The starting design is a 64-residue minibinder that lays its strands against a PknH-like extracellular domain-containing protein from Lentzea.

Target, possibly one domain of the protein: MRVKRLATVMCALALTACTPTPTGPPPAVSLAPASTSDLVKAIDVKVKAALMPPETFDDVGGRFQSDKPKLTAEPTGTHGELSRVCEGVKADSGVSTSRNRVWAGPVIINQIVFGLVGADARHVLGAVRDKARSCRTWVDEAGKPEREVEADVELPELEGVEGSYAFCSSLTEISPPVWGCEAFLVRGDLVVGLRVVSGTEQMARQHLPEAARRAARSLAEVG

Starting binder: MSEEHKTRVYPVELDGKEYYLLIPIKRRKDDGKITVKARPVLMSVDDNSLKPVSKEILKRILKQ

This is the structural model for those sequences.
């Protein structure tokens, strides 16, 4: 009787050893190439909704220049870089889309909105912060221009934002240098990159916080 | 101070890619004298990268 029960227990153990595979999750099957195109289209709707309106900077003389749609649907293709800080930070996921808008006035304001598929926007933000804080100078892909991270920028409280980070850098190869202050805002599957470009650090730093507040407002309105 | 910042912006296309040529300036309001003029830079539409403009690239832009 005990030997027969041991054989039954061994069969139960064999069944238990097979249980780790009951999670046969075929949800990945629904991500066929046609599903990838549908995912990119759905993300692009969110990306468009997160763009600041053309009139956003009228009050400070920021004239809207254009928007440029860019749609990327490559599982392994090149994605836009979120930031050139240090060795660069990419929106790594295999599929993404982006759109941008530019305003020109006392400064240049560039907004790029990235829609991510298969990547965590908050993790991407952490990568930007870590690189900007750990690396003081770098050269771009072409080996020029050299950039220097000057300091973190304090941002105001941003409505509807799940994370933010900002810093300034300068193009030190040219004289006088050109300054770029960048902010990154994340919510859900969206990353908003802002860059304020000026011939002086003071102007770039001065304009970034309000630009970030306005970008956050548009980001918060995305459903 | 009676100064204003201006950045002149020109959309340009080089090798099938789109850029903005940026010329940051600072000018006194009284007489229009430019007190700060940065070297022109290109801003990539795709990734916000900024690059100085070479003589060769500037000549290509001016011929458009």
């Amino acid at each position: 009787m005990r030997v027969k029960r041991l054989a039954t227990v061994m069969c139960a153990l064999a069944l238990t050893a097979c249980t780790p595979t009951p999670t046969g999750p075929p949800p990945a099957v629904s991500l066929a190439p046609a599903s990838t195109s549908d995912l990119v289209k759905a993300i692009d709707v969110k990306v468009k909704a997160a763009l600041m309106p053309p009139e956003t900077f009228d009050d400070v003389g920021g004239r809207f220049q254009s928007d440029k749609p860019k749609l990327t649907a490559e599982p392994t293709g090149t994605h836009g870089e979120l930031s050139r800080v240090c060795e660069g930070v990419k929106a790594d996921s295999g599929v993404s889309t982006s759109r941008n808008r530019v305003w020109a006035g006392p400064v240049i304001i560039n907004q790029i909105v990235f829609g991510l598929v298969g990547a965590d926007a908050r993790h991407v933000l952490g990568a930007v912060r870590d690189k900007a804080r750990s690396c003081r100078t770098w050269v771009d892909e072409a080996g020029k221009p050299e950039r220097e991270v000057e300091a973190d920028v304090e941002l105001p409280e941003l409505e509807g934002v799940e994370g933010s980070y900002a810093f300034c850098s300068s193009l030190t190869e040219i004289s006088p240098p050109v300054w770029g202050c960048e902010a990154f805002l994340v919510r859900g599957d969206l990353v908003v990159g802002l860059r304020v470009v000026s011939g002086t650090e003071q102007m770039a730093r001065q304009h970034l916080p309000e630009a970030a507040r306005r970008a956050a407002r548009s980001l918060a309105e995305v459903g | 101070m009676s100064e204003e910042h201006k950045t002149r912006v020109y959309p340009v296309e080089l090798d099938g890619k789109e850029y903005y040529l940026l010329i940051p300036i600072k000018r006194r309001k009284d007489d229009g004298k430019i007190t700060v003029k940065a070297r022109p830079v290109l801003m990539s539409v795709d990734d916000n990268s900024l690059k100085p403009v070479s003589k060769e690239i500037l000549k290509r832009i001016l011929k458009q």

Nothing here is measured by experiment: all structures and binding outcomes are computational, predicted by a model.

The binder's Thr7, Val9, Leu22 and Met43 gather around target Ile108, on a strand, and its Tyr20 rests on target Val102. Binder Glu18 and Asp46 form salt bridges with target Lys68 and Lys70, respectively.

## Candidate 1

Problem: What does V9L+E18Y, in the first two strands, do?

Solution: It ranks lower than the start. Val9 had touched target Ile108 and Glu18 had paired with target Lys68; now the model cannot place the binder reliably. Extra bulk or the lost charge could be responsible.

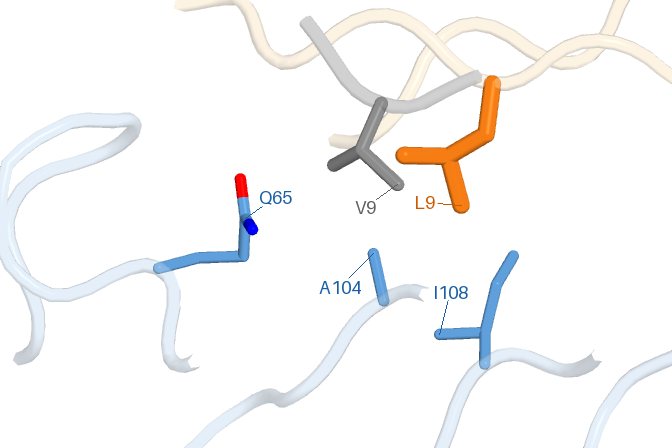
V9L near target Gln65, Ala104 and Ile108, with the old side chain gray, the new orange and the target blue. Only one of the repeated predictions is pictured each time, with dashes for its possible hydrogen bonds; a bond that most other predictions lack is treated as absent in the text.

## Candidate 2

Problem: How does K37H, in the third strand, fare?

Solution: The model finds binding less likely. Lys37 had no consistent partner, and the histidine variant has no dependable pose, so contacts leave this unexplained.

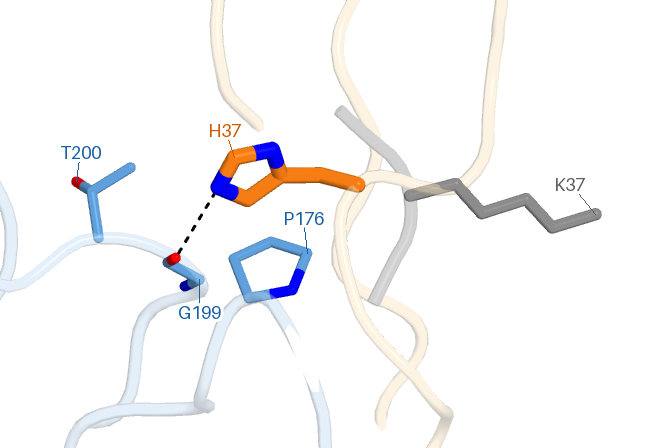
K37H with target Pro176, Gly199 and Thr200.

## Candidate 3

Problem: What about T7V+Y20P, in the first two strands?

Solution: The pair ranks lower, its placement uncertain. Thr7 had met target Ile108, while Tyr20 had touched target Val102 and hydrogen-bonded to Ser66. Proline lacks a backbone NH and may disrupt the strand, though valine could also contribute.

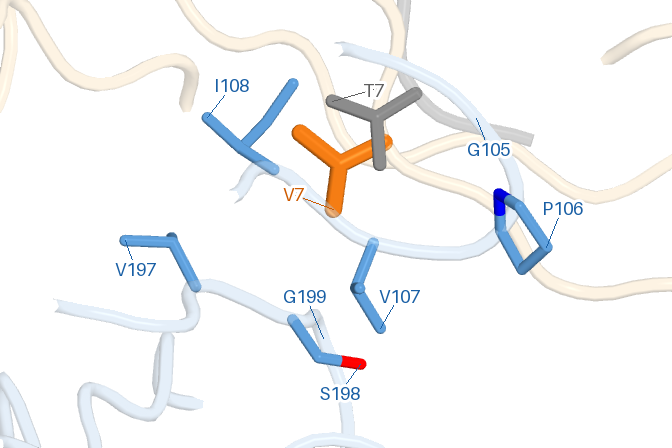
T7V, laid onto the earlier pose, near target Gly105, Val107 and Ile108.

## Candidate 4

Problem: Where does S49W+P52L, in the fourth strand and following loop, land?

Solution: About level with the start, which remains the running best. Tryptophan touches target Arg84 as serine did, and Leu52 settles against target Leu171 and Ile174, where proline only grazed Glu173 and Ile174. But the binder shifts, losing the packing of Asn48 on target Arg195 and Leu50 on target Leu171, perhaps cancelling the gain.

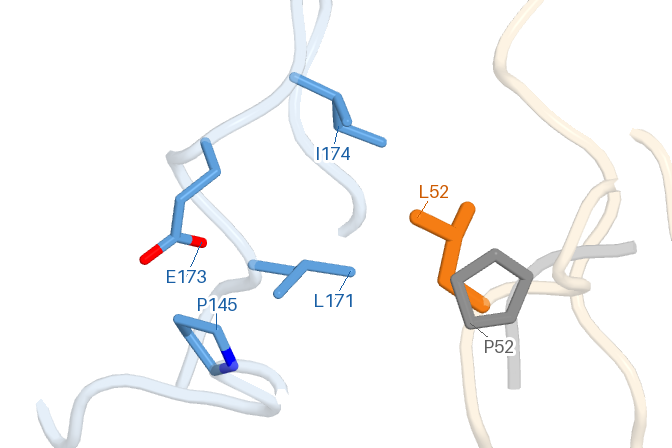
P52L beside target Leu171, Glu173 and Ile174.

## Candidate 5

Problem: What follows from R39Q+N48G, in the third and fourth strands?

Solution: This ranks higher and becomes the running best. Gln39 keeps arginine's contact with target Ile174. Glycine gives up asparagine's hydrogen bonds and packing around target Asn110, Ile112 and Arg195, yet the binder resettles: Val45 meets target Asn100, Pro52 meets target Leu171, and Asp47 gains a backbone hydrogen bond with target Arg195. A smaller residue may permit that shift, but neither substitution is tested alone.

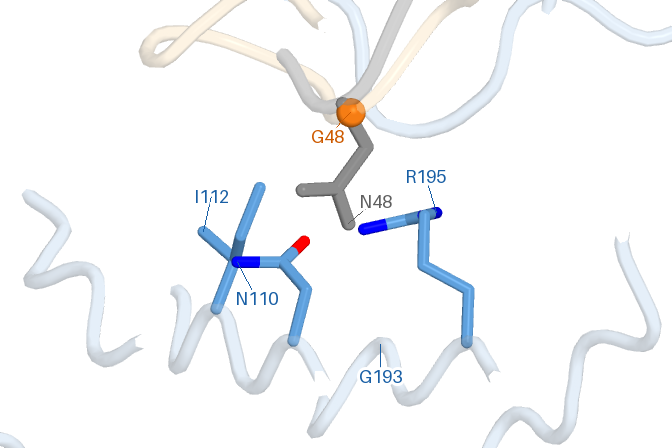
N48G among target Asn110, Ile112 and Arg195.

## Candidate 6

Problem: Does the loop substitution D47N matter?

Solution: The ranking hardly moves, and Asp47 stays. Asparagine replaces a like-charge encounter with target Glu81 with a hydrogen bond between backbones. However, the bond to target Arg195 goes, and the shifted binder trades other contacts, so the changes may offset each other.

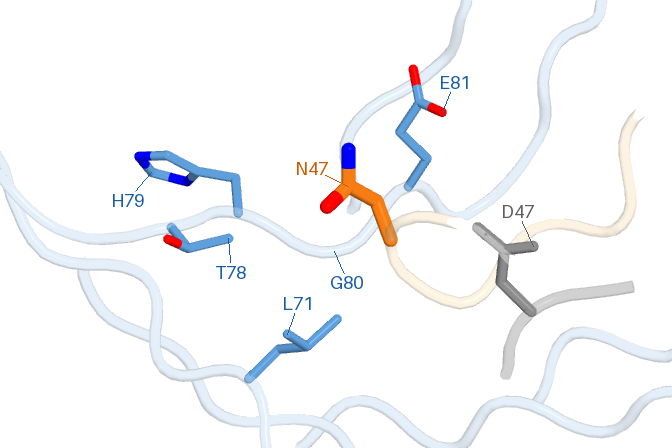
D47N near target Gly80 and Glu81, with the old binder laid onto the new pose.

## Candidate 7

Problem: What if Q39K returns a positive charge to the third strand?

Solution: Predicted binding is about as likely, so Gln39 remains. Both side chains lie against target Ile174, suggesting that this contact depends little on charge.

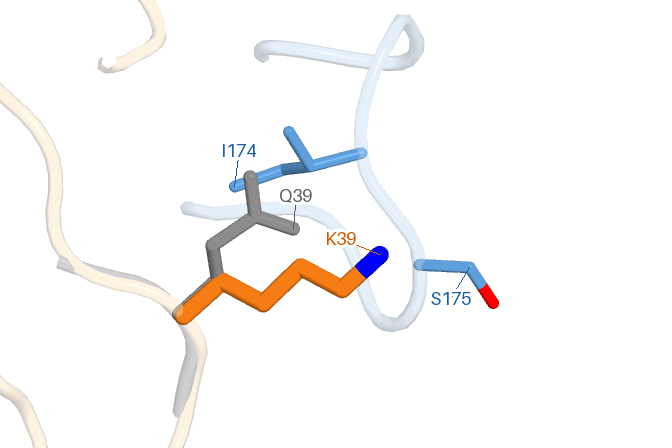
Q39K beside target Ile174 and Ser175.

## Candidate 8

Problem: How does H5F, in the first strand, compare?

Solution: It roughly ties and is not kept. Histidine leaned on target Met203, whereas phenylalanine only skims target Gly105, Pro106 and Gly199. The more hydrophobic ring apparently finds little to bury itself against.

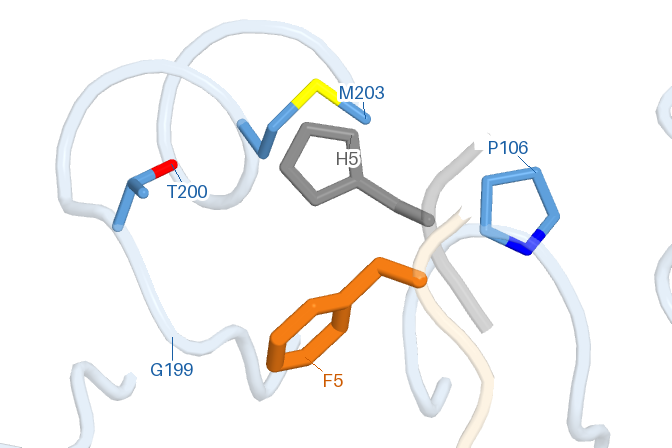
H5F with target Pro106, Gly199 and Met203.

## Candidate 9

Problem: What happens with P11D, further along that strand?

Solution: Binding becomes more likely, by the model, and Asp11 carries forward. Proline had no regular partner; aspartate forms a salt bridge with target Lys68, while binder Val9 gains contact with target Gln65. The charge pairing plausibly helps, as might freeing the strand of proline.

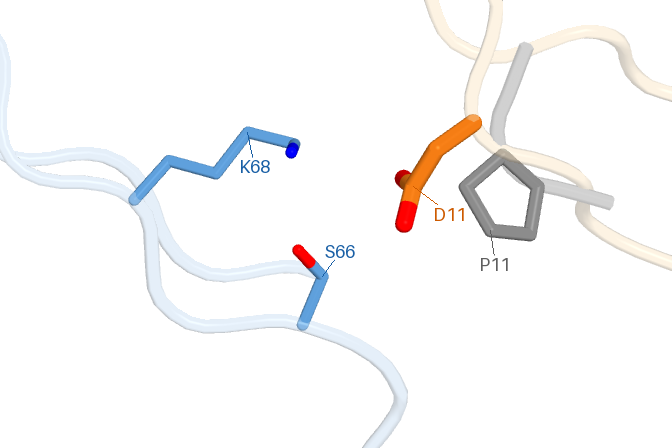
P11D near target Ser66 and Lys68.

## Candidate 10

Problem: And D11P+M43Q, in the first and third strands?

Solution: It ranks far lower, with no trustworthy pose. The substitutions remove the aspartate that paired with target Lys68 and the methionine that lay on target Asn110. Since earlier designs dock with Pro11, polar glutamine probably suits this largely hydrophobic patch poorly.

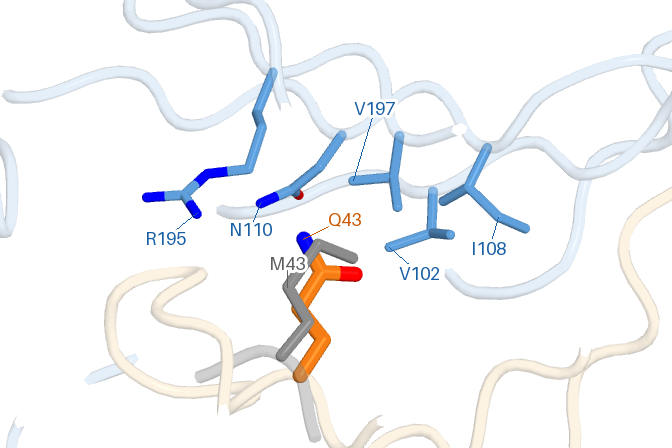
M43Q among target Val102, Ile108 and Asn110.

## Candidate 11

Problem: What comes of T7S+R8Y, neighbours in the first strand?

Solution: A far higher ranking makes this the running best. Serine keeps threonine's contact with target Ile108, adding a backbone-to-backbone hydrogen bond with target Gly105 and further bonds to the backbones of Gly105 and Val107. Tyr8 just brushes target Ile108, where arginine had no lasting contact. Binder Val9 and Pro24 also gain packing on target Val102 and Ser198, respectively. Serine's smaller size may let the strand approach the target loop, but the credit belongs to the pair.

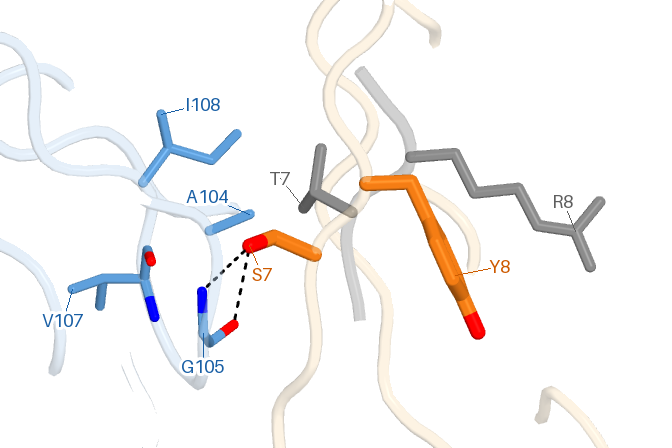
T7S+R8Y beside target Gly105, Val107 and Ile108.

## Candidate 12

Problem: How does the model judge P40L, in the third strand?

Solution: It ranks higher and is kept. Proline had no stable contact, and leucine scarcely reaches target Ile174. Neighbouring Gln39, however, leaves Ile174 to touch target Val178 and hydrogen-bond to the backbone of target Pro176. Although some packing is lost elsewhere, removing proline may help indirectly by letting the strand adjust.

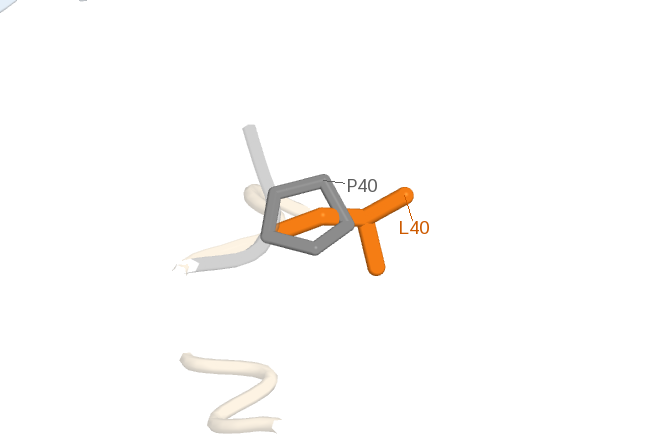
P40L, with no target residue close enough to draw.

## Candidate 13

Problem: What does Y10K+G48Y, in the first and fourth strands, bring?

Solution: The rank is essentially unchanged, and the running best stands. Lys10 loses tyrosine's faint touch on target Gln65. Tyr48 retains the backbone bond to target Arg195, hydrogen-bonds to target Asn100 and lies against Asn100 and Ile112. There seems to be room for a ring, but the pair yields no net gain.

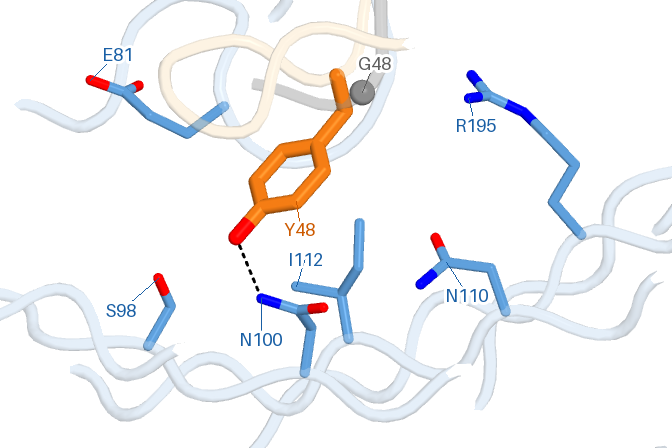
G48Y among target Asn100, Ile112 and Arg195.

## Candidate 14

Problem: What if Y10E+S49E puts acids in those same strands?

Solution: By the model, it is far less likely to bind. Glu49 forms a salt bridge with target Arg84, on a helix that serine hardly reached, but Glu10 finds no steady partner and the binder docks differently. The added negative charge may favor a poorer arrangement despite the bridge.

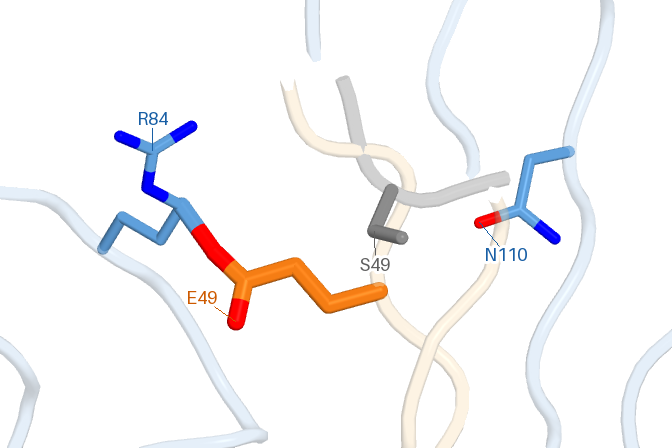
S49E near target Arg84 and Asn110, with the old binder laid onto the new pose.

## Candidate 15

Problem: Where does H5Y, in the first strand, rank?

Solution: About even with the running best, so His5 stays. Tyrosine keeps histidine's contacts with target Pro106 and Met203 and adds Thr200, but binder Ser7 loses its bond to target Val107, possibly an even trade.

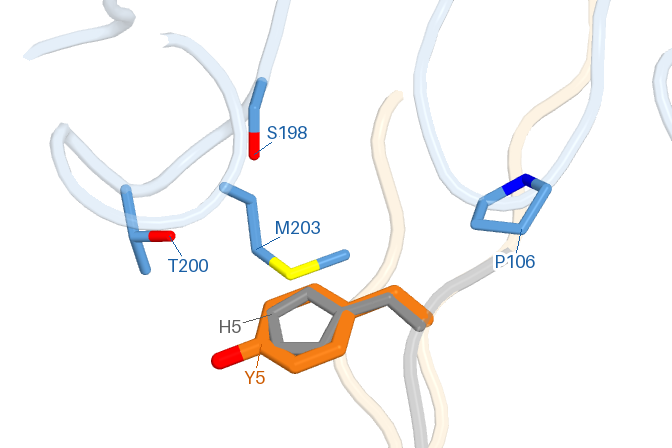
H5Y beside target Pro106, Thr200 and Met203.

## What the target wants

The overall best is candidate 12, carrying T7S+R8Y+P11D+R39Q+P40L+N48G. It ranks far higher than the start, with a confidently predicted interface.

Final binder: MSEEHKSYVYDVELDGKEYYLLIPIKRRKDDGKITVKAQLVLMSVDDGSLKPVSKEILKRILKQ

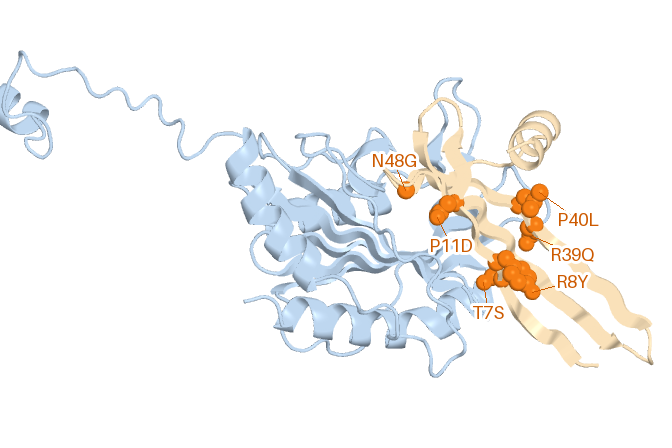
The final complex, with the target pale blue, the binder pale orange and the side chains that differ from the start as orange spheres.

The predictions favor hydrophobic side chains over the target's strands: binder Val9, Tyr20 and Leu22 cover target Val102, Ile108 and Val197, binder Val41 meets target Leu171 and Val178, and binder Met43 lies on target Asn110 and Arg195.

Around this core they favor hydrogen bonds to the backbone of target loops, from a small hydroxyl residue at binder position 7 and an amide at 39. Binder Val45 and Gly48 add backbone bonds, and Asp47 pairs with target Arg84. Aspartate at 11 and leucine at 40 both outrank proline, though neither makes a firm contact in the final model. Positions 5 and 39 tolerate the alternatives tried.

The model disfavors histidine at 37 and, on evidence from paired substitutions only, proline at 20, glutamine at 43, leucine at 9 with tyrosine at 18, and acids at both 10 and 49. Added contacts seem to pay only when the rest of the binder stays well seated.